# Mutational analysis of a minibinder against a PadR-like transcriptional regulator

The target is a transcriptional regulator of the PadR-like family.

Target sequence: MRQFLRGAVQLHILHHAAEEEIDGAWMSEELAHHGHRISPGTLYPTLHRMEADGWLISHEETIEGRHRRRYRATEEGRRVLAETRRALRELADEVLE

Starting binder sequence: PSPAEIARRKRIYALLLMAVNKTFRRARRRRAGEDDEDEDDEEEEMEYRAFVNGMSDEILNLLLGFLIPEIRLADDDDDAQ

Predicted structure:
């Protein structure tokens, strides 16, 4: 069941989308590198939902004759990213004692 | 690391996962205009801990490798400088 890892996946996506434009294929490989084995059938709906929630925005581009959808974080997405990082930091500080 | 230390790290990771999920759920509910309800944290925490306890130490360490940069350092026994 992947429900418990959903937030970690979303955080990972926002982390990269706030720094650079990303695409689904690249994100899938990046997640797998960090231990998140997520299927395309889960990853792409996740990206779509994050866009619907206003955290990501996307466009299509053509690079070297290949079409792909690129995502980047919106201002709201950056706000949620910062909020999430703050929550992690506060929890880490509490449990380090 | 001792079995007790491993168990403590798994509990911490479960709490981190739960905290992250909560922030995203809260943000999503705010956008939808729905009630911002948190259910009983102890029952939810137990579910996260059961999930994390089923992970191998190798997978757990890979997943933590992403979260550490987000919080600078994981805890006192992290020397990944």
């Amino acid at each position: 069941m992947r429900q418990f890892l959903r937030g970690a996946v979303q955080l990972h996506i926002l982390h990269h989308a706030a720094e650079e434009e990303i695409d689904g294929a690249w994100m899938s490989e990046e997640l797998a590198h960090h231990g998140h084995r997520i299927s395309p059938g889960t990853l792409y709906p996740t990206l779509h939902r994050m866009e619907a929630d206003g955290w990501l925005i996307s466009h299509e581009e053509t690079i070297e004759g290949r079409h792909r959808r690129r995502y980047r974080a919106t201002e709201e997405g950056r706000r949620v990213l910062a909020e999430t990082r703050r929550a992690l930091r506060e929890l880490a500080d509490e449990v380090l004692e | 690391p001792s079995p007790a230390e491993i168990a403590r790290r798994k509990r911490i990771y479960a709490l981190l996962l739960m905290a992250v999920n909560k922030t995203f759920r809260r943000a999503r509910r705010r956008r939808a205009g729905e009630d911002d309800e948190d259910e009983d944290d102890e029952e939810e925490e137990m579910e996260y801990r059961a999930f994390v306890n089923g992970m191998s130490d190798e997978i757990l360490n890979l997943l933590l490798g992403f979260l550490i940069p987000e919080i600078r350092l994981a805890d006192d026994d992290d020397d990944a400088q």

All complexes described here are computed models, and the binding outcomes drawn from them are predictions rather than measurements.

## 1. R31I

The R31I design is level with its parent, the starting binder, by the score. In binder helix 1, R31 lies against target D53 and hydrogen-bonds to its backbone. Isoleucine loses the bond but touches both D53 and target W55, while binder R30 gains a salt bridge to target E76. These changes may offset each other, and the mutation is not retained.

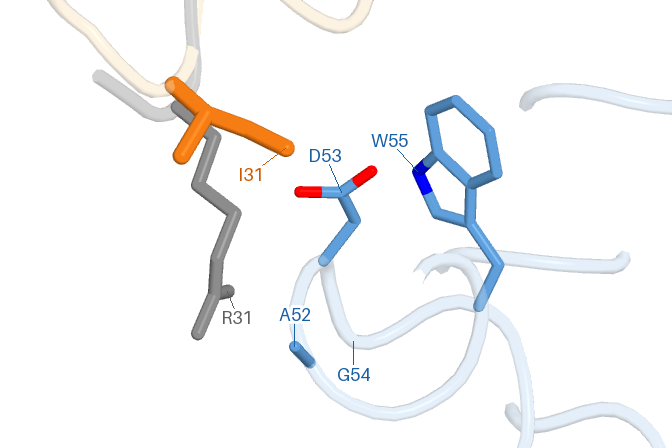
R31I near target D53 and W55, with the old side chain in gray, the new one in orange and target residues in blue. In every panel, a dashed line is a polar contact in that particular model; only those that persist from model to model count as bonds in the text.

## 2. Y48I/L63A

Y48I/L63A leaves the score essentially unchanged and is not adopted. In helix 2, isoleucine preserves the tyrosine's contact with target F4. In helix 3, L63 rests on target loop residues G35 and H36, whereas alanine only grazes H34 and H36. Neither original side chain appears essential, although new contacts elsewhere may compensate.

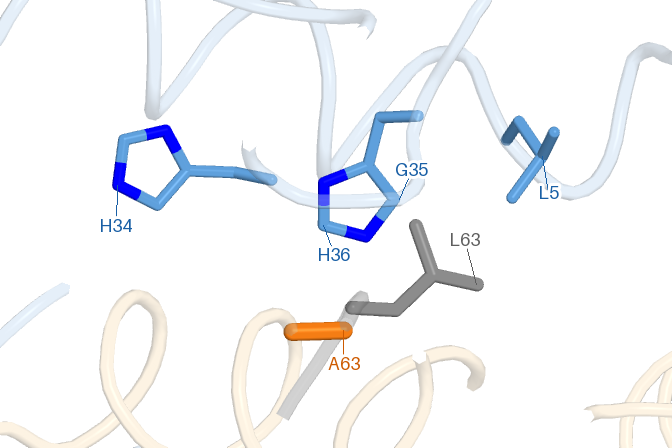
L63A beside target L5, H34, G35 and H36.

## 3. L17K

By the score, L17K is far inferior to the parent. L17 in helix 1 meets target L5, and the lysine variant cannot be placed reliably on the target. A charge in this hydrophobic setting is the likely cause.

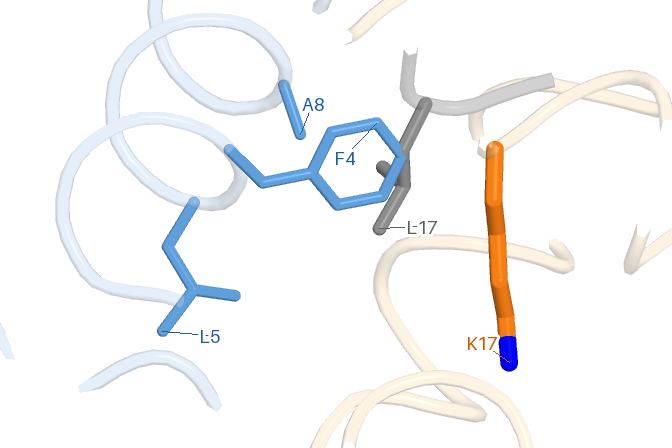
L17K with target F4, L5 and A8.

## 4. F24L/L63R

The double mutation F24L/L63R is inferior by the score. F24 in helix 1 occupies a pocket formed by target G7, Q10, L11, L14, W55 and V80, of which leucine reaches only G7, Q10 and W55. Arginine at binder position 63 makes no lasting contact with the target loop. An underfilled pocket is a plausible explanation, but the two mutations cannot be separated.

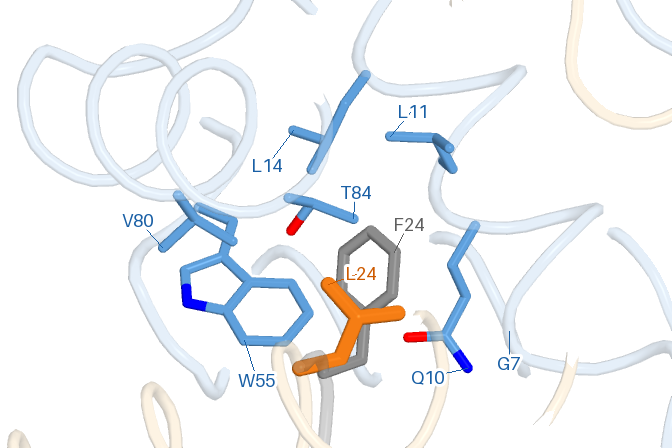
F24L among target G7, Q10, L11, L14, W55 and V80.

## 5. V20Q/F66S

V20Q/F66S is greatly inferior by the score and yields no dependable model of the complex. In the parent, V20 in helix 1 contacts target G7, L11, T84 and L88, while F66 in helix 3 contacts target L11, H12, H15 and H34. Both mutations put polar groups at nonpolar packing positions, and either or both could be responsible.

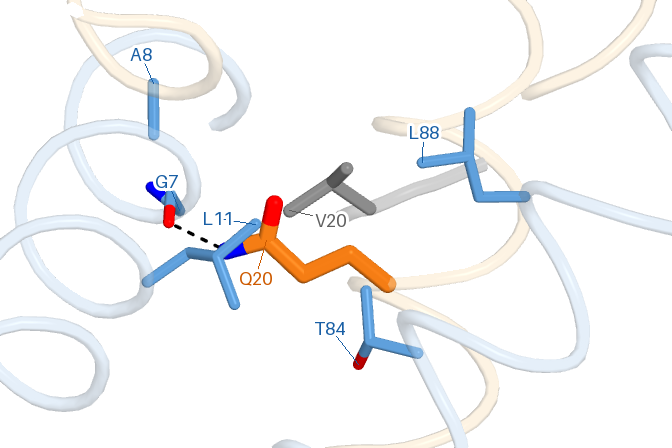
V20Q with target G7, L11, T84 and L88.

## 6. N21Q/I71Q

With N21Q/I71Q, the design is inferior to the parent by the score. N21 in helix 1 hydrogen-bonds to the backbone of target F4 and G7, but the longer glutamine keeps only the bond to G7. In helix 3, Q71 loses the isoleucine's contacts with target L88, R89 and A92. Either loss could contribute.

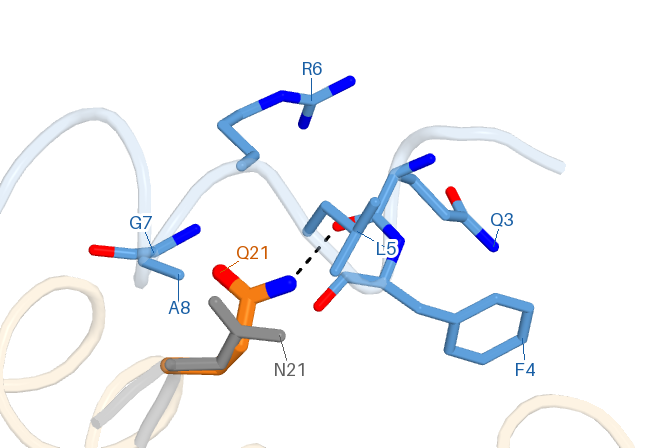
N21Q alongside target residues Q3 to A8.

## 7. F51I

F51I is comparable to the parent by the score, so the starting binder stays in place. In helix 2, phenylalanine touches target F4 and L5, and isoleucine only F4. Binder L17 also loses target L5, and binder F66 exchanges target L11 for L31 and H36. An aromatic ring seems unnecessary at position 51.

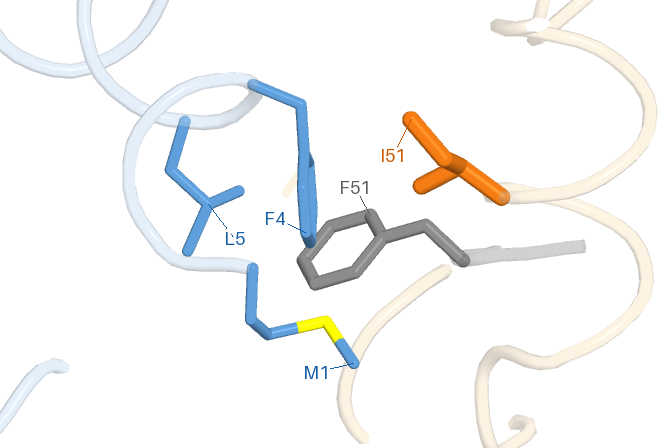
F51I beside target M1, F4 and L5.

## 8. E70Q

E70Q is superior by the score and becomes the parent. In helix 3, E70 lies against target L11, H15 and R85, with a hydrogen bond to H15 and a salt bridge to R85. Glutamine keeps the L11 contact and hydrogen-bonds to R85, while binder L62 and A74 gain contacts with target H34 and R89, respectively. A neutral amide may be easier to bury beside L11 than a carboxylate, which could outweigh the lost salt bridge.

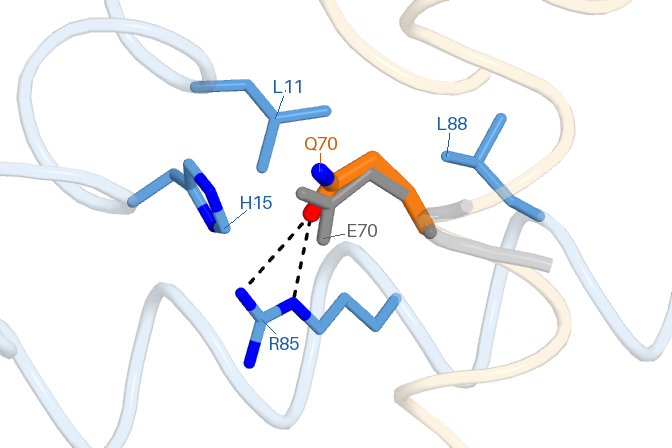
E70Q with target L11, H15, R85 and L88.

## 9. R28A

The score puts R28A on a par with the new parent, which is kept. R28 in helix 1 hydrogen-bonds to target Q10, forms a salt bridge with D53, and touches W55 and R49. Alanine retains only W55. Relief of repulsion from the positively charged target R49 may balance the lost polar interactions.

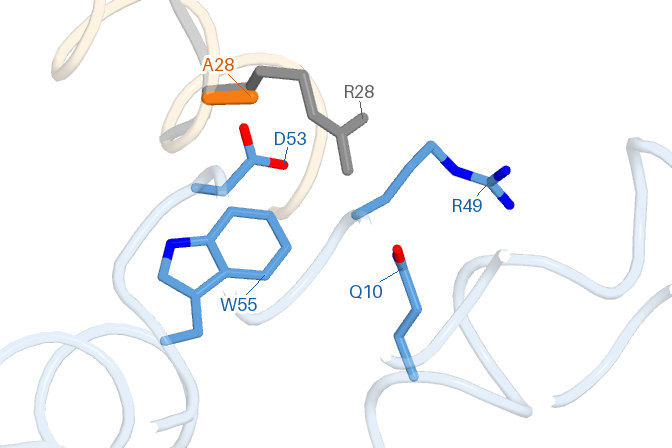
R28A near target Q10, R49, D53 and W55.

## 10. F24S

The F24S design is far inferior by the score, and its position on the target is uncertain. Serine is small and polar, and presumably cannot replace a ring that spans the pocket between target L11, L14, W55 and V80. This single mutation isolates the importance of binder F24, which design 4 only suggests.

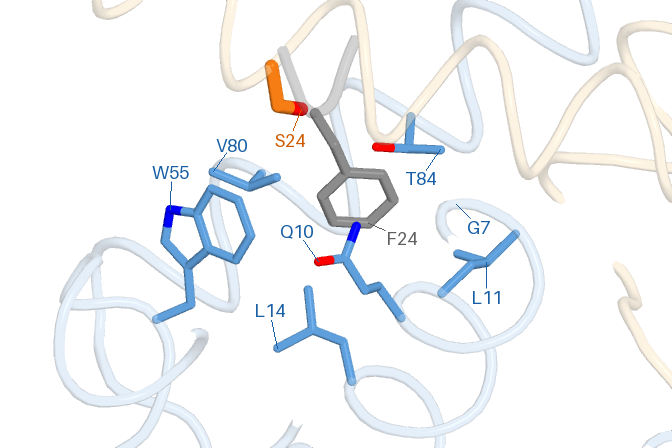
F24S, overlaid on the parent's pose, among target G7, Q10, L11, L14, W55 and V80.

## 11. R31N

R31N roughly matches the parent by the score and is not carried forward. Asparagine preserves the hydrogen bond to the backbone of target D53 but loses the packing against it. Since isoleucine does the reverse with the same outcome, neither interaction appears decisive.

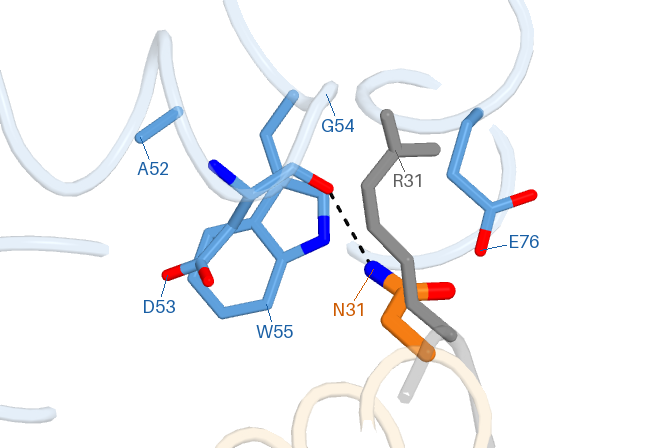
R31N beside target D53, G54 and W55.

## 12. I12M

I12M is neither superior nor inferior by the score, and the parent stands. I12 in helix 1 touches target L96, whereas methionine finds no consistent partner. This contact near the end of the target chain probably contributes little.

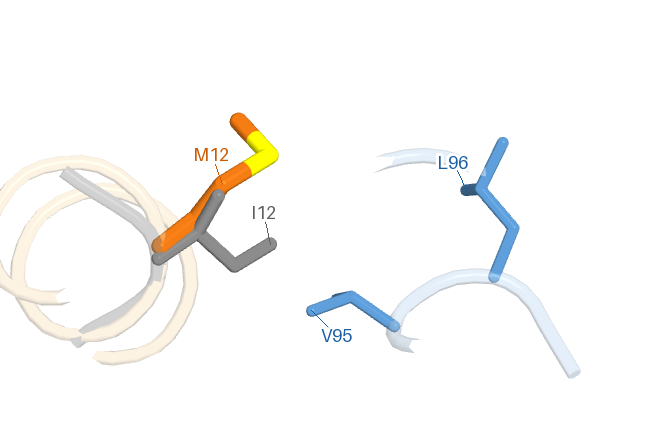
I12M with target V95 and L96.

## 13. V20E

V20E gives a design far inferior to the parent by the score. The valine sits against target G7, T84 and L88, and no reliable complex emerges with glutamate. The site probably has neither the room for a longer side chain nor a partner for its charge.

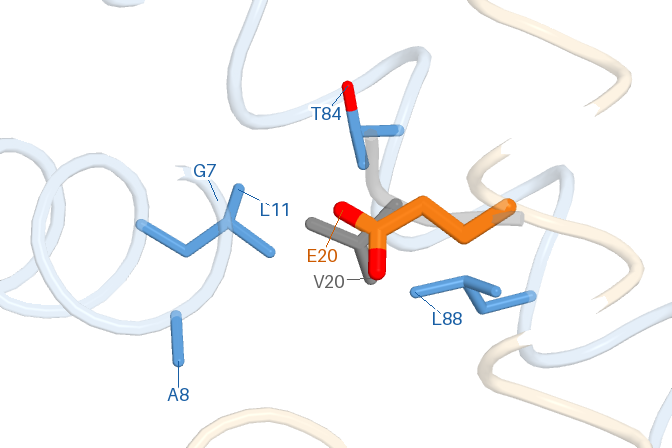
V20E near target G7, L11, T84 and L88.

## 14. L16R/R28A

By the score, L16R/R28A is greatly inferior, with no trustworthy placement on the target. In the parent, L16 in helix 1 contacts target L88 and L91, and R28 reaches the polar patch around target D53. Because R28A alone is tolerated, the loss points to L16R, which would bring a charge against two leucines.

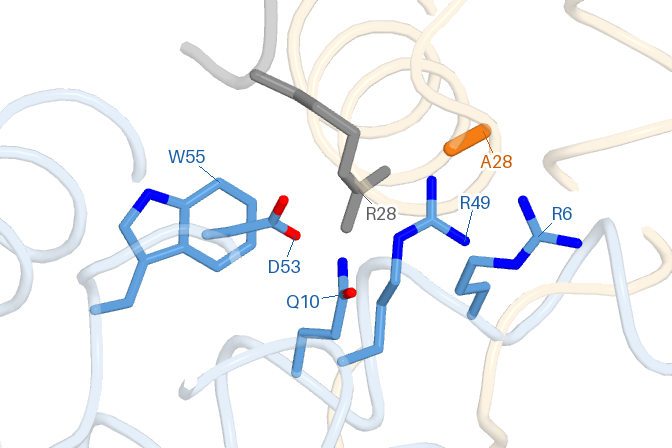
R28A, overlaid on the parent's pose, with target Q10, R49, D53 and W55.

## 15. F66Y

F66Y is inferior to the parent by the score. Tyrosine keeps the contacts with target H12, H15 and H34 but loses L11, and binder L62 loses target H34. The L11 contact also disappears without penalty in design 7, so the cost may lie in accommodating the added hydroxyl.

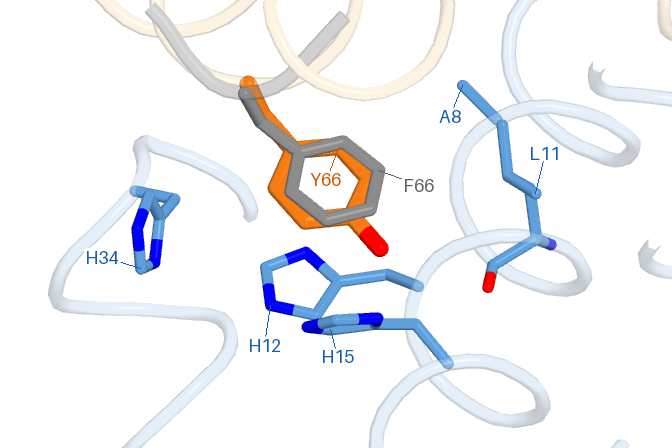
F66Y among target L11, H12, H15 and H34.

## 16. L63M/P69K

The L63M/P69K design is superior by the score and replaces the parent. Methionine keeps the leucine's contacts with target G35 and H36 and extends to L5. P69 has no stable target contact, and lysine only brushes target H15, although removing a proline may stabilize helix 3. Binder L17 and Q70 also gain packing against target F4 and H15, respectively. The benefit cannot be assigned to either mutation alone.

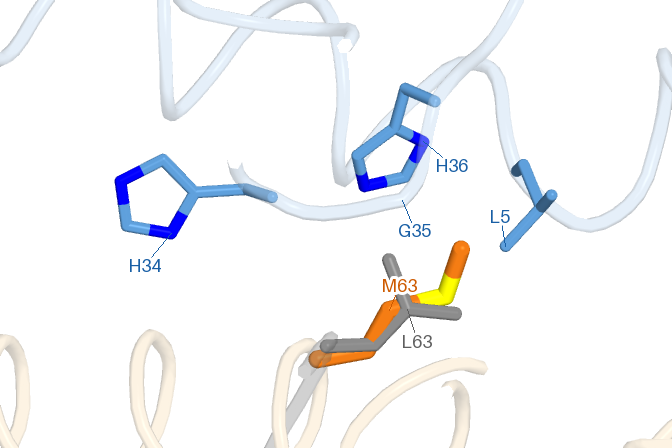
L63M beside target L5, H34, G35 and H36.

## 17. E37A

E37A is about equal to the parent by the score and is not retained. The position lies in a binder loop where neither side chain engages the target, consistent with the lack of effect.

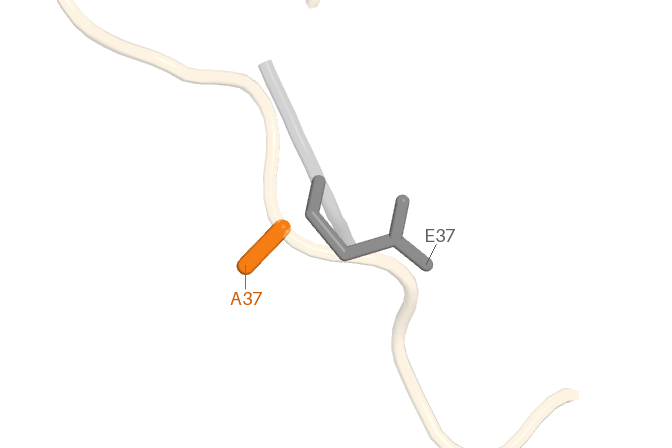
E37A, with no target residue close enough to be drawn.

## The final design and the preferences of the target

The best design overall carries L63M/P69K/E70Q. It is far superior to the starting binder by the score, and its interface is predicted with confidence.

Final binder sequence: PSPAEIARRKRIYALLLMAVNKTFRRARRRRAGEDDEDEDDEEEEMEYRAFVNGMSDEILNLMLGFLIKQIRLADDDDDAQ

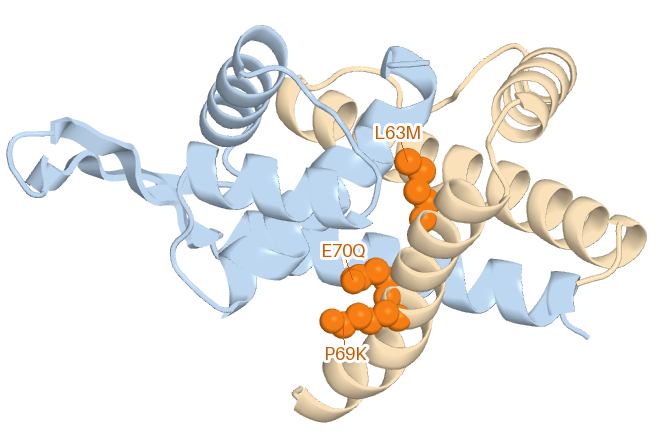
The final complex, with the target in pale blue, the binder in pale orange and the side chains of L63M/P69K/E70Q as orange spheres.

The predictions favor a hydrophobic face on binder helix 1: L16 against target L88 and L91, L17 against F4 and L5, a compact V20 between G7, T84 and L88, and the large F24 ring in the pocket beside W55. On helix 3, they favor phenylalanine over tyrosine at position 66, among the target's histidines, and neutral glutamine over glutamate at 70. M63 and K69 are favored as a pair, as is keeping N21 for its bonds to the target backbone together with the nonpolar I71.

Binder positions 12, 28, 31, 37, 48 and 51 tolerate the replacements tried, even when a hydrogen bond or salt bridge is lost. The changes to avoid, according to the models, are a charge at position 16, 17 or 20 and a small polar residue at 24. Predicted binding to this target appears to rest mainly on closely fitted, uncharged side chains at the center of the interface.